Reading a nanobody's interface with a BolA-like protein

A histidine on a helix of the BolA-like protein lies in the middle of this site, its ring able both to hydrogen-bond and to stack against other side chains. That protein is the target, and the binder is a nanobody. All structures and outcomes here come from computation, not from laboratory measurement.

Target sequence: MSRIERIQEKLSVLKPHFQEIIDESYKHASHYDGIHSHIKIRIAAETLQGKSLIVSHRTINNLLADEFNSGLHALSIEVI

Starting binder: QVQLQESGGGLVQAGGSLRLSCAASGSIRRLIEMGWYRQAPGKQRELVAHSDEYGRTDYADSVKGRFTISRDNAKNTVYLQMNSLKPEDTAVYYCNAFELISPSELTDYWGQGTQVTVSS

Modelled complex:
């Protein structure tokens, strides 16, 4: 299962009505970070409503903890 | 992009102290929060402490009164003073920082981690 597929599965817990997962690793070619080392998530979910941007980010970070241990270096999250 | 570099980990006896440092470098816009997480083998990564850009702090209950987070905005550096260390504090400690990209978008960055080992 790819990192993007694993992230999609893990984010399903939030029951998003919109999600988009974007590989941004190509923007860092001069700094080798491996495949899918830089990911952007665009997400809309009722489970995130009323939370600050920081709290929403932490919620998602906790779901993706294993990915940070296996090469995810940076995560960008846009809450829609 | 932002890179985080931790230092200050090591081996220490129970009751001892360590001070961790994490310097942010690179193209930095606005780091609205910096903090520390830790992960022991076989356990989930947990929040230890964080500090926002205005100096407001929050701590995990297990470290309150023993650990102090501080931040030097001029150096884009966060510190964790760890006192009265216990064997239960043994973990890899990770620096984390949140960069504000737009009103609706954050990027967070993680360091590679520094080992803290507390012997009984």
């Amino acid at each position: 299962m790819s990192r993007i597929e694993r992230i999609q599965e893990k984010l399903s817990v939030l029951k998003p009505h919109f999600q988009e997962i974007i590989d941004e690793s190509y923007k860092h070619a001069s700094h080798y970070d491996g495949i899918h080392s830089h990911i952007k998530i665009r997400i809309a979910a009722e489970t995130l409503q009323g939370k600050s941007l920081i709290v929403s980010h932490r919620t998602i970070n906790n779901l993706l903890a294993d990915e940070f241990n296996s090469g995810l270096h940076a995560l960008s999250i846009e809450v829609i | 992009q932002v890179q985080l570099q931790e230092s200050g980990g090591g081996l220490v006896q129970a009751g001892g102290s360590l001070r961790l440092s994490c310097a942010a470098s690179g193209s930095i816009r606005r780091l609205i929060e910096m903090g520390w997480y830790r992960q022991a083998p076989g356990k989930q990564r947990e929040l230890v402490a964080h500090s926002d850009e205005y100096g407001r702090t929050d701590y995990a209950d297990s470290v309150k009164g023993r650990f102090t987070i501080s931040r030097d905005n001029a150096k884009n550096t966060v510190y964790l003073q760890m006192n009265s260390l216990k064997p239960e504090d043994t973990a890899v400690y990770y620096c984390n920082a949140f960069e504000l990209i737009s009103p609706s978008e954050l990027t967070d960055y993680w360091g590679q981690g520094t080992q803290v080992t507390v012997s009984s």

Numbering runs sequentially along each chain, without an antibody scheme. The histidine is target H57, which shares a helical surface with L53, I54, R58 and N61. Beside it lies a target strand, L75 to V79, that pairs backbone to backbone with the binder's CDR3 loop. Each round makes a mutation in the reference, the best binder so far.

Round 1. With S to K at position 104, in CDR3, is predicted binding stronger or weaker?

Prediction: Neither; about equal. Serine and lysine both hydrogen-bond to target V79 backbone to backbone, a link that needs no particular side-chain group. The starting binder remains the reference.

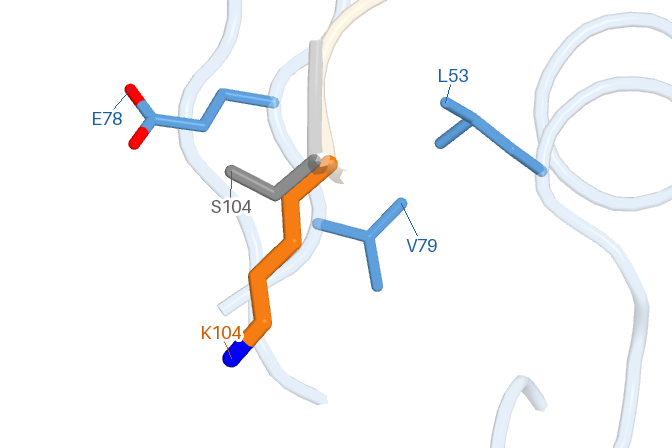
S to K at position 104 near target L53, E78 and V79, with the old side chain gray, the new one orange and target residues blue. Only one of the repeated predictions is pictured each time, with dashes for its possible hydrogen bonds; a bond that most other predictions lack is treated as absent in the text.

Round 2. Given F to Y at position 98, in CDR3, would the modelled binder hold the target more firmly?

Prediction: Yes, more firmly. Tyrosine keeps phenylalanine's contacts with target I54 and H57 and adds a hydrogen bond to N61. That bond probably explains the gain, although binder L106 loses its backbone-mediated bond with H57. Y98 joins the reference.

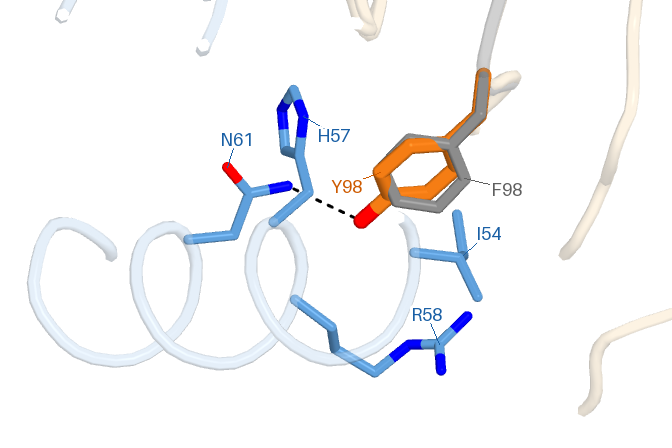
F to Y at position 98, with target I54, H57, R58 and N61.

Round 3. A colleague expects L to P at position 100, in CDR3, to weaken binding. Do you agree?

Prediction: Yes, it weakens. Leucine only grazes target L53, and proline makes no lasting contact. Elsewhere, binder H50 gains contact with target R58, and binder D108 a bond to the target L75 backbone. These changes hardly explain the decline; proline may constrain the loop awkwardly. L100 stays.

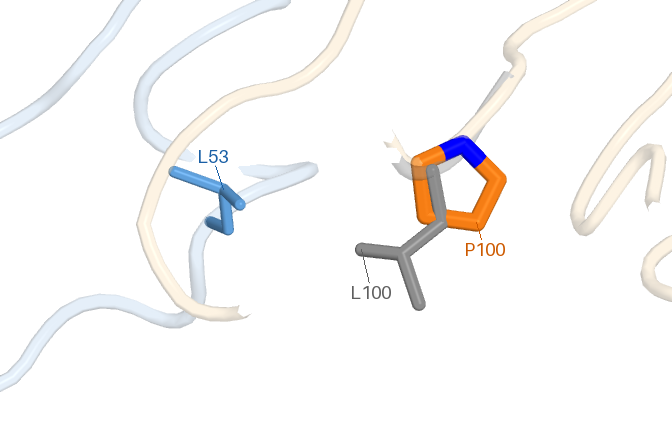
L to P at position 100, with target L53.

Round 4. True or false: Y to W at position 98 changes predicted binding very little.

Prediction: False; binding deteriorates. Tryptophan still lies against target I54 and H57 and now reaches R58, but the bond to N61 goes, as does binder H50's bond to R58. The larger ring may crowd its neighbours. Tyrosine is kept.

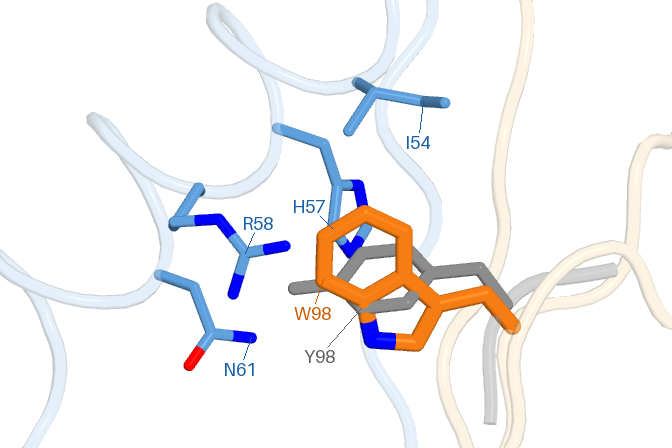
Y to W at position 98, with target I54, H57, R58 and N61.

Round 5. Stronger or weaker: which describes predicted binding after T to L at position 107, in CDR3?

Prediction: Weaker. Threonine touches target S76 and hydrogen-bonds to it. Leucine spreads across A74, L75 and S76 but has no hydroxyl. Binder Y109 also loses contact with target A74, and binder R45 its bond to target N69. Wider contact apparently cannot cover these losses, and T107 stays.

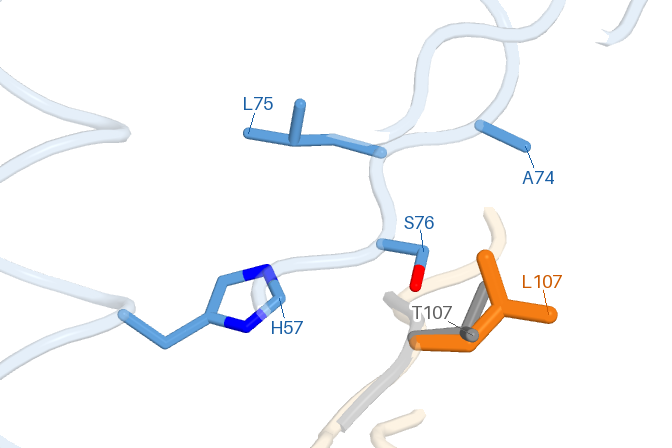
T to L at position 107, with target H57, A74, L75 and S76.

Round 6. Would E to Y at position 105, in CDR3, tighten the predicted grip?

Prediction: No, it loosens greatly. Glutamate forms a salt bridge with target K40, hydrogen-bonds to S76 and rests against I77 and E78. With tyrosine, no reliable bound arrangement emerges. Pairing with K40 may matter more than repulsion from E78, or the ring may not fit. E105 stays.

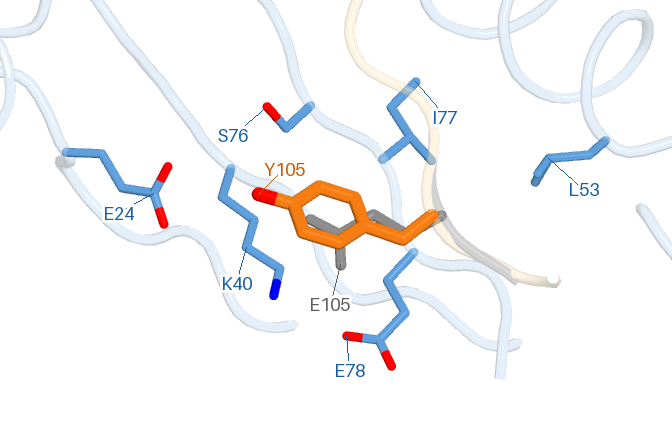
E to Y at position 105, with target K40, S76, I77 and E78 among those drawn.

Round 7. Is a colleague justified in expecting poorer binding from E to R at position 33, in CDR1?

Prediction: Yes, far poorer. Glutamate leans on target I54 and forms a salt bridge with R58. The arginine variant cannot be placed with confidence, plausibly because positive charge would now face positive charge. The mutation is dropped.

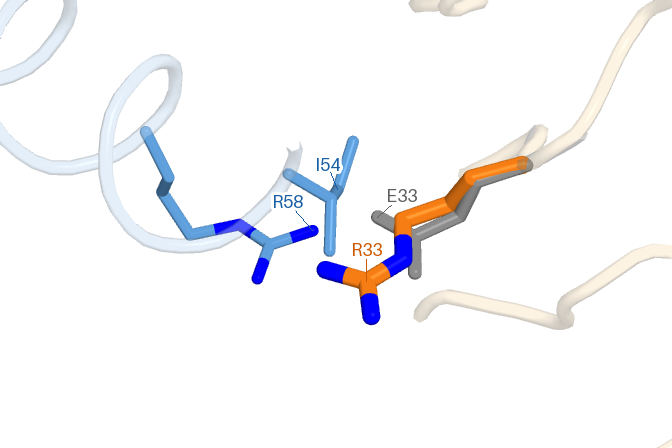
E to R at position 33, laid onto the earlier design's pose, with target I54 and R58.

Round 8. True or false: L to P at position 106, in CDR3, makes little difference to computed binding.

Prediction: False; binding falls sharply. Leucine nestles against target L53, I54 and H57 while its backbone pairs with I77. The proline variant's position on the target is uncertain. Proline is shorter and lacks a backbone NH, so it probably harms both packing and strand pairing. L106 stays.

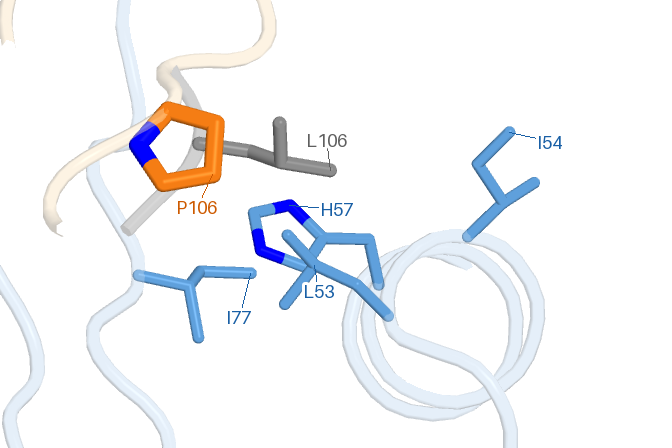
L to P at position 106, with target L53, I54, H57 and I77.

Round 9. Does S to I at position 104 make predicted binding stronger or weaker?

Prediction: Much weaker. Serine pairs with the target V79 backbone, whereas isoleucine yields no trustworthy complex. Since lysine is tolerated, size alone is an unlikely cause; branching next to the backbone or loss of polarity may be responsible. S104 stays.

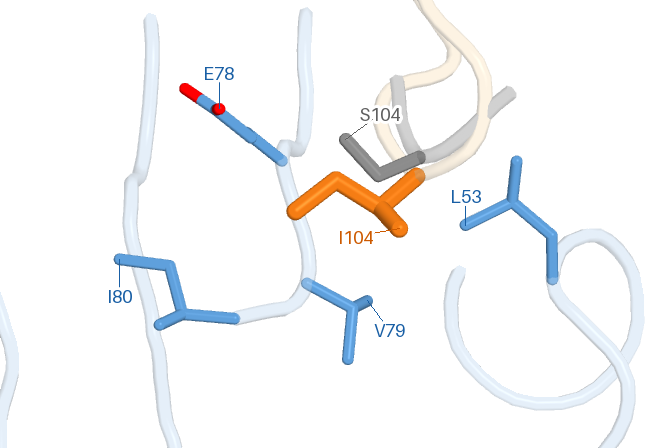
S to I at position 104, laid onto the earlier design's pose, with target L53, E78, V79 and I80.

Round 10. With Y to S at position 98, would the modelled binder hold on more firmly?

Prediction: No, less firmly. Serine merely brushes target I54, losing tyrosine's contact with H57 and bond to N61. It has a hydroxyl but seemingly too little reach, and is not kept.

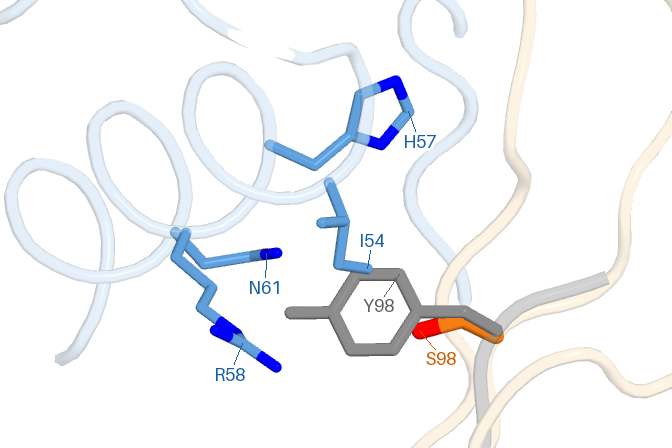
Y to S at position 98, with target I54, H57, R58 and N61.

Round 11. A colleague expects Y to M at position 98 to bind more poorly. What is your view?

Prediction: No, binding is comparable. Methionine covers target I54 and H57 without bonding to N61. New contacts may compensate: binder I32 meets target I54, binder Q39 bonds to target N69, and binder R45 touches target F68. The reference keeps tyrosine.

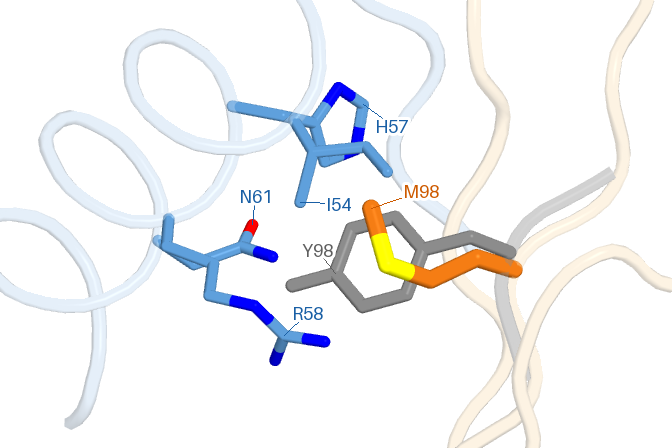
Y to M at position 98, with target I54, H57, R58 and N61.

Round 12. True or false: Y to N at position 98 leaves predicted binding nearly unchanged.

Prediction: False; it declines. Asparagine retains contact with target I54 but gives up H57 and N61. It appears too short and polar to replace the ring, and is set aside.

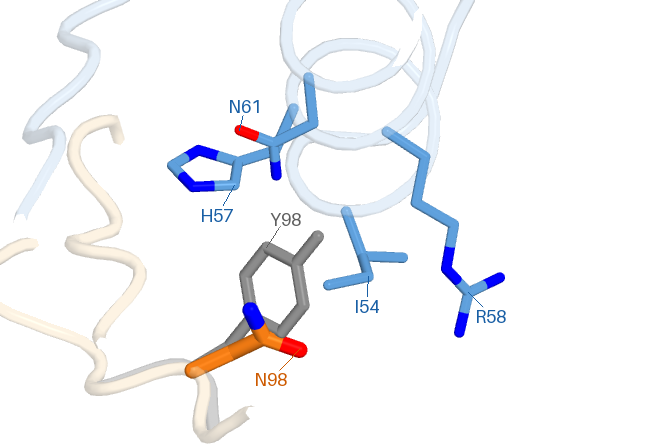
Y to N at position 98, with target I54, H57, R58 and N61.

Round 13. Pick the word for predicted binding after Y to E at position 98: stronger or weaker?

Prediction: Weaker. Glutamate scarcely reaches target H57 and leaves I54 and N61. Binder I32 gains contact with I54, but binder H50 loses its bond to target R58. A carboxylate seems ill suited to this partly nonpolar patch, so tyrosine remains.

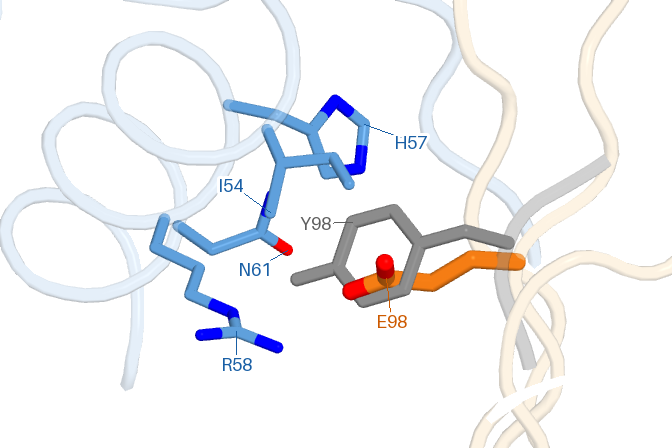
Y to E at position 98, with target I54, H57, R58 and N61.

Round 14. Would Y to G at position 98 give a firmer predicted hold?

Prediction: No, a far looser one. No dependable binding geometry is found. Glycine offers no side chain to target I54, H57 or N61 and may also make the loop too flexible. The reference is unchanged.

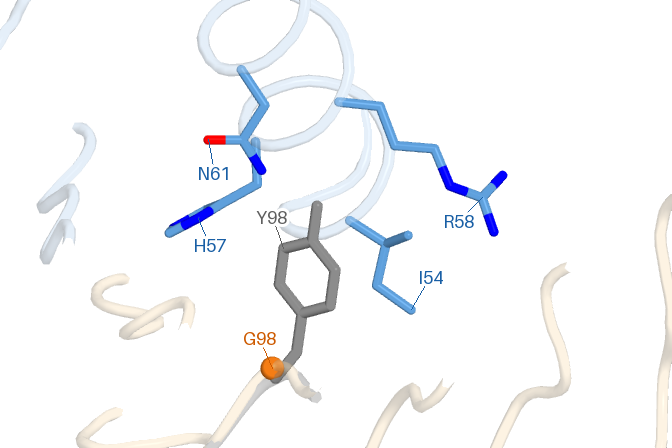
Y to G at position 98, with target I54, H57, R58 and N61.

Round 15. Is binding expected to suffer, as a colleague suspects, from T to I at position 107?

Prediction: Yes, it suffers. Isoleucine branches like threonine and still touches target S76, but loses the hydrogen bond. Together with the leucine result, this suggests that the hydroxyl matters. T107 stays.

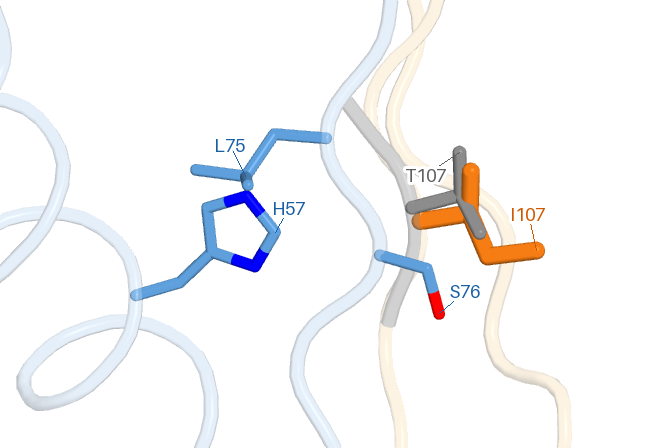
T to I at position 107, with target H57, L75 and S76.

Round 16. True or false: P to S at position 103, in CDR3, has little effect on predicted binding.

Prediction: False; binding improves. Both residues only skim target L53, so contacts do not explain the gain. Serine may let the loop settle more easily beside the target strand. S103 joins Y98 in the reference.

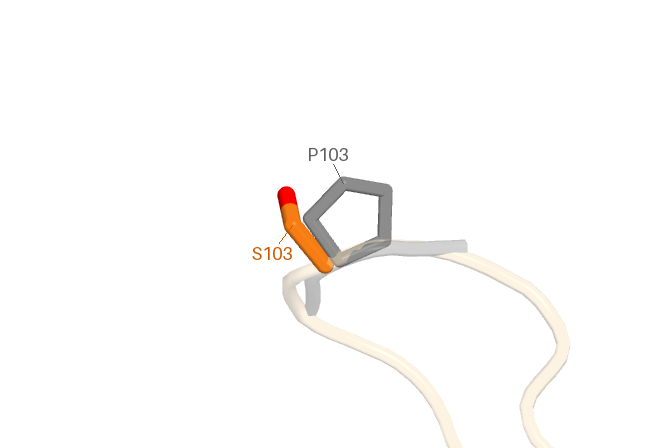
P to S at position 103, with no target residue close enough to be drawn.

Round 17. After L to D at position 106, is computed binding stronger or weaker?

Prediction: Much weaker. Aspartate keeps the backbone pairing with target I77, touches L53 and H57 and even hydrogen-bonds to H57, but loses I54. Binder Y98 loses its bond to target N61 and binder E105 its contact with I77, while binder R45 gains contact with target F68. Placing charge in a nonpolar pocket is probably costly. L106 stays.

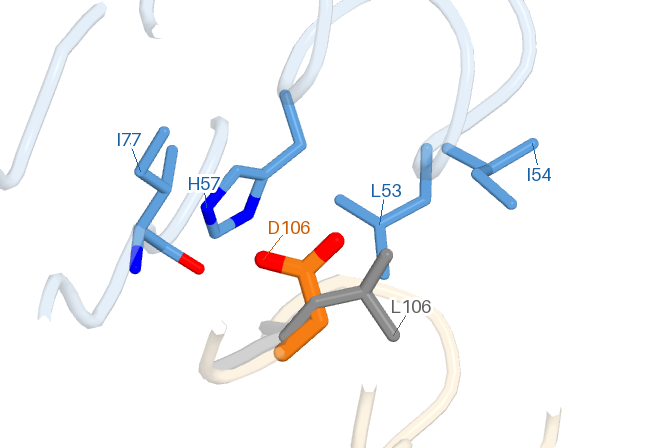
L to D at position 106, with target L53, I54, H57 and I77.

Round 18. With D to L at position 108, in CDR3, would the modelled binder hold on more firmly?

Prediction: Yes, far more firmly. Aspartate touches target H57 and hydrogen-bonds to H57 and N61. Leucine gives up those bonds but fits against H57, N61 and F68, preserving the backbone pairing with L75. Burying nonpolar surface here seems worth more than bonds that require stripping water from a charge. L108 enters the reference.

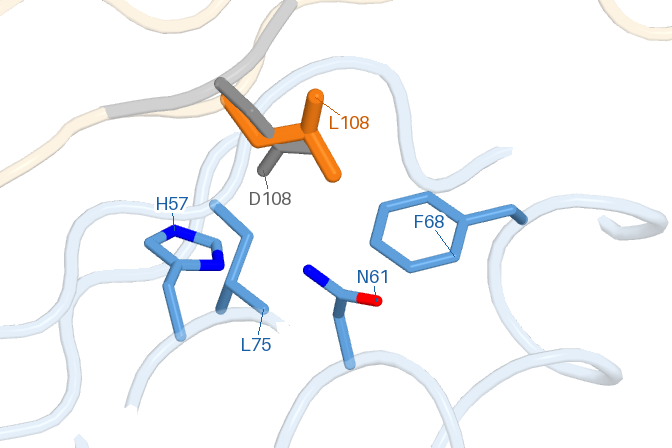
D to L at position 108, with target H57, N61, F68 and L75.

Round 19. A colleague expects weaker binding from L to M at position 106. Would you agree?

Prediction: Yes, it is weaker. Methionine keeps leucine's contacts with target L53, I54, H57 and I77 and adds a backbone-mediated bond with H57, but binder L108 loses contact with H57. The longer, more flexible chain may disturb that neighbouring fit. L106 stays.

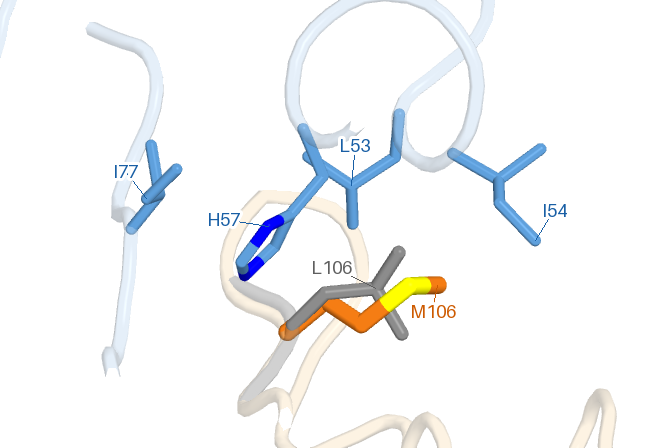
L to M at position 106, with target L53, I54, H57 and I77.

The best design combines F to Y at position 98, P to S at position 103 and D to L at position 108. It is predicted to bind far better than the starting binder, with a confidently modelled interface.

Final binder: QVQLQESGGGLVQAGGSLRLSCAASGSIRRLIEMGWYRQAPGKQRELVAHSDEYGRTDYADSVKGRFTISRDNAKNTVYLQMNSLKPEDTAVYYCNAYELISSSELTLYWGQGTQVTVSS

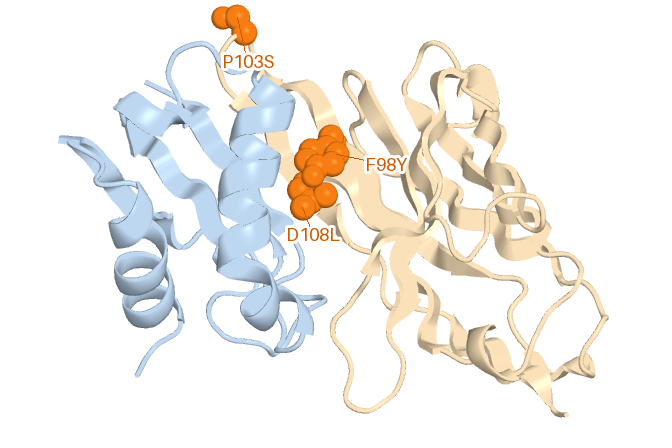
The whole final complex, with the target pale blue, the binder pale orange and side chains that differ from the start as orange spheres.

For this target, the predictions favor a CDR3 that pairs with the backbone of target L75, I77 and V79 while packing around H57. Leucine suits binder position 106, facing target L53 and I54, and position 108, facing N61 and F68. Position 98 needs a sizeable, largely nonpolar side chain over I54 and H57: tyrosine, which also bonds to N61, or methionine. Among polar contacts, they favor binder E33 opposite target R58, binder E105 opposite target K40, and binder T107 beside target S76. Serine is preferred to proline at binder position 103, and serine or lysine serves at 104.

The predictions argue against proline at binder positions 100 and 106, aspartate at 106 or 108, methionine at 106, isoleucine at 104, and small, acidic or oversized residues at 98. They also discourage giving up either salt bridge or the hydroxyl at 107.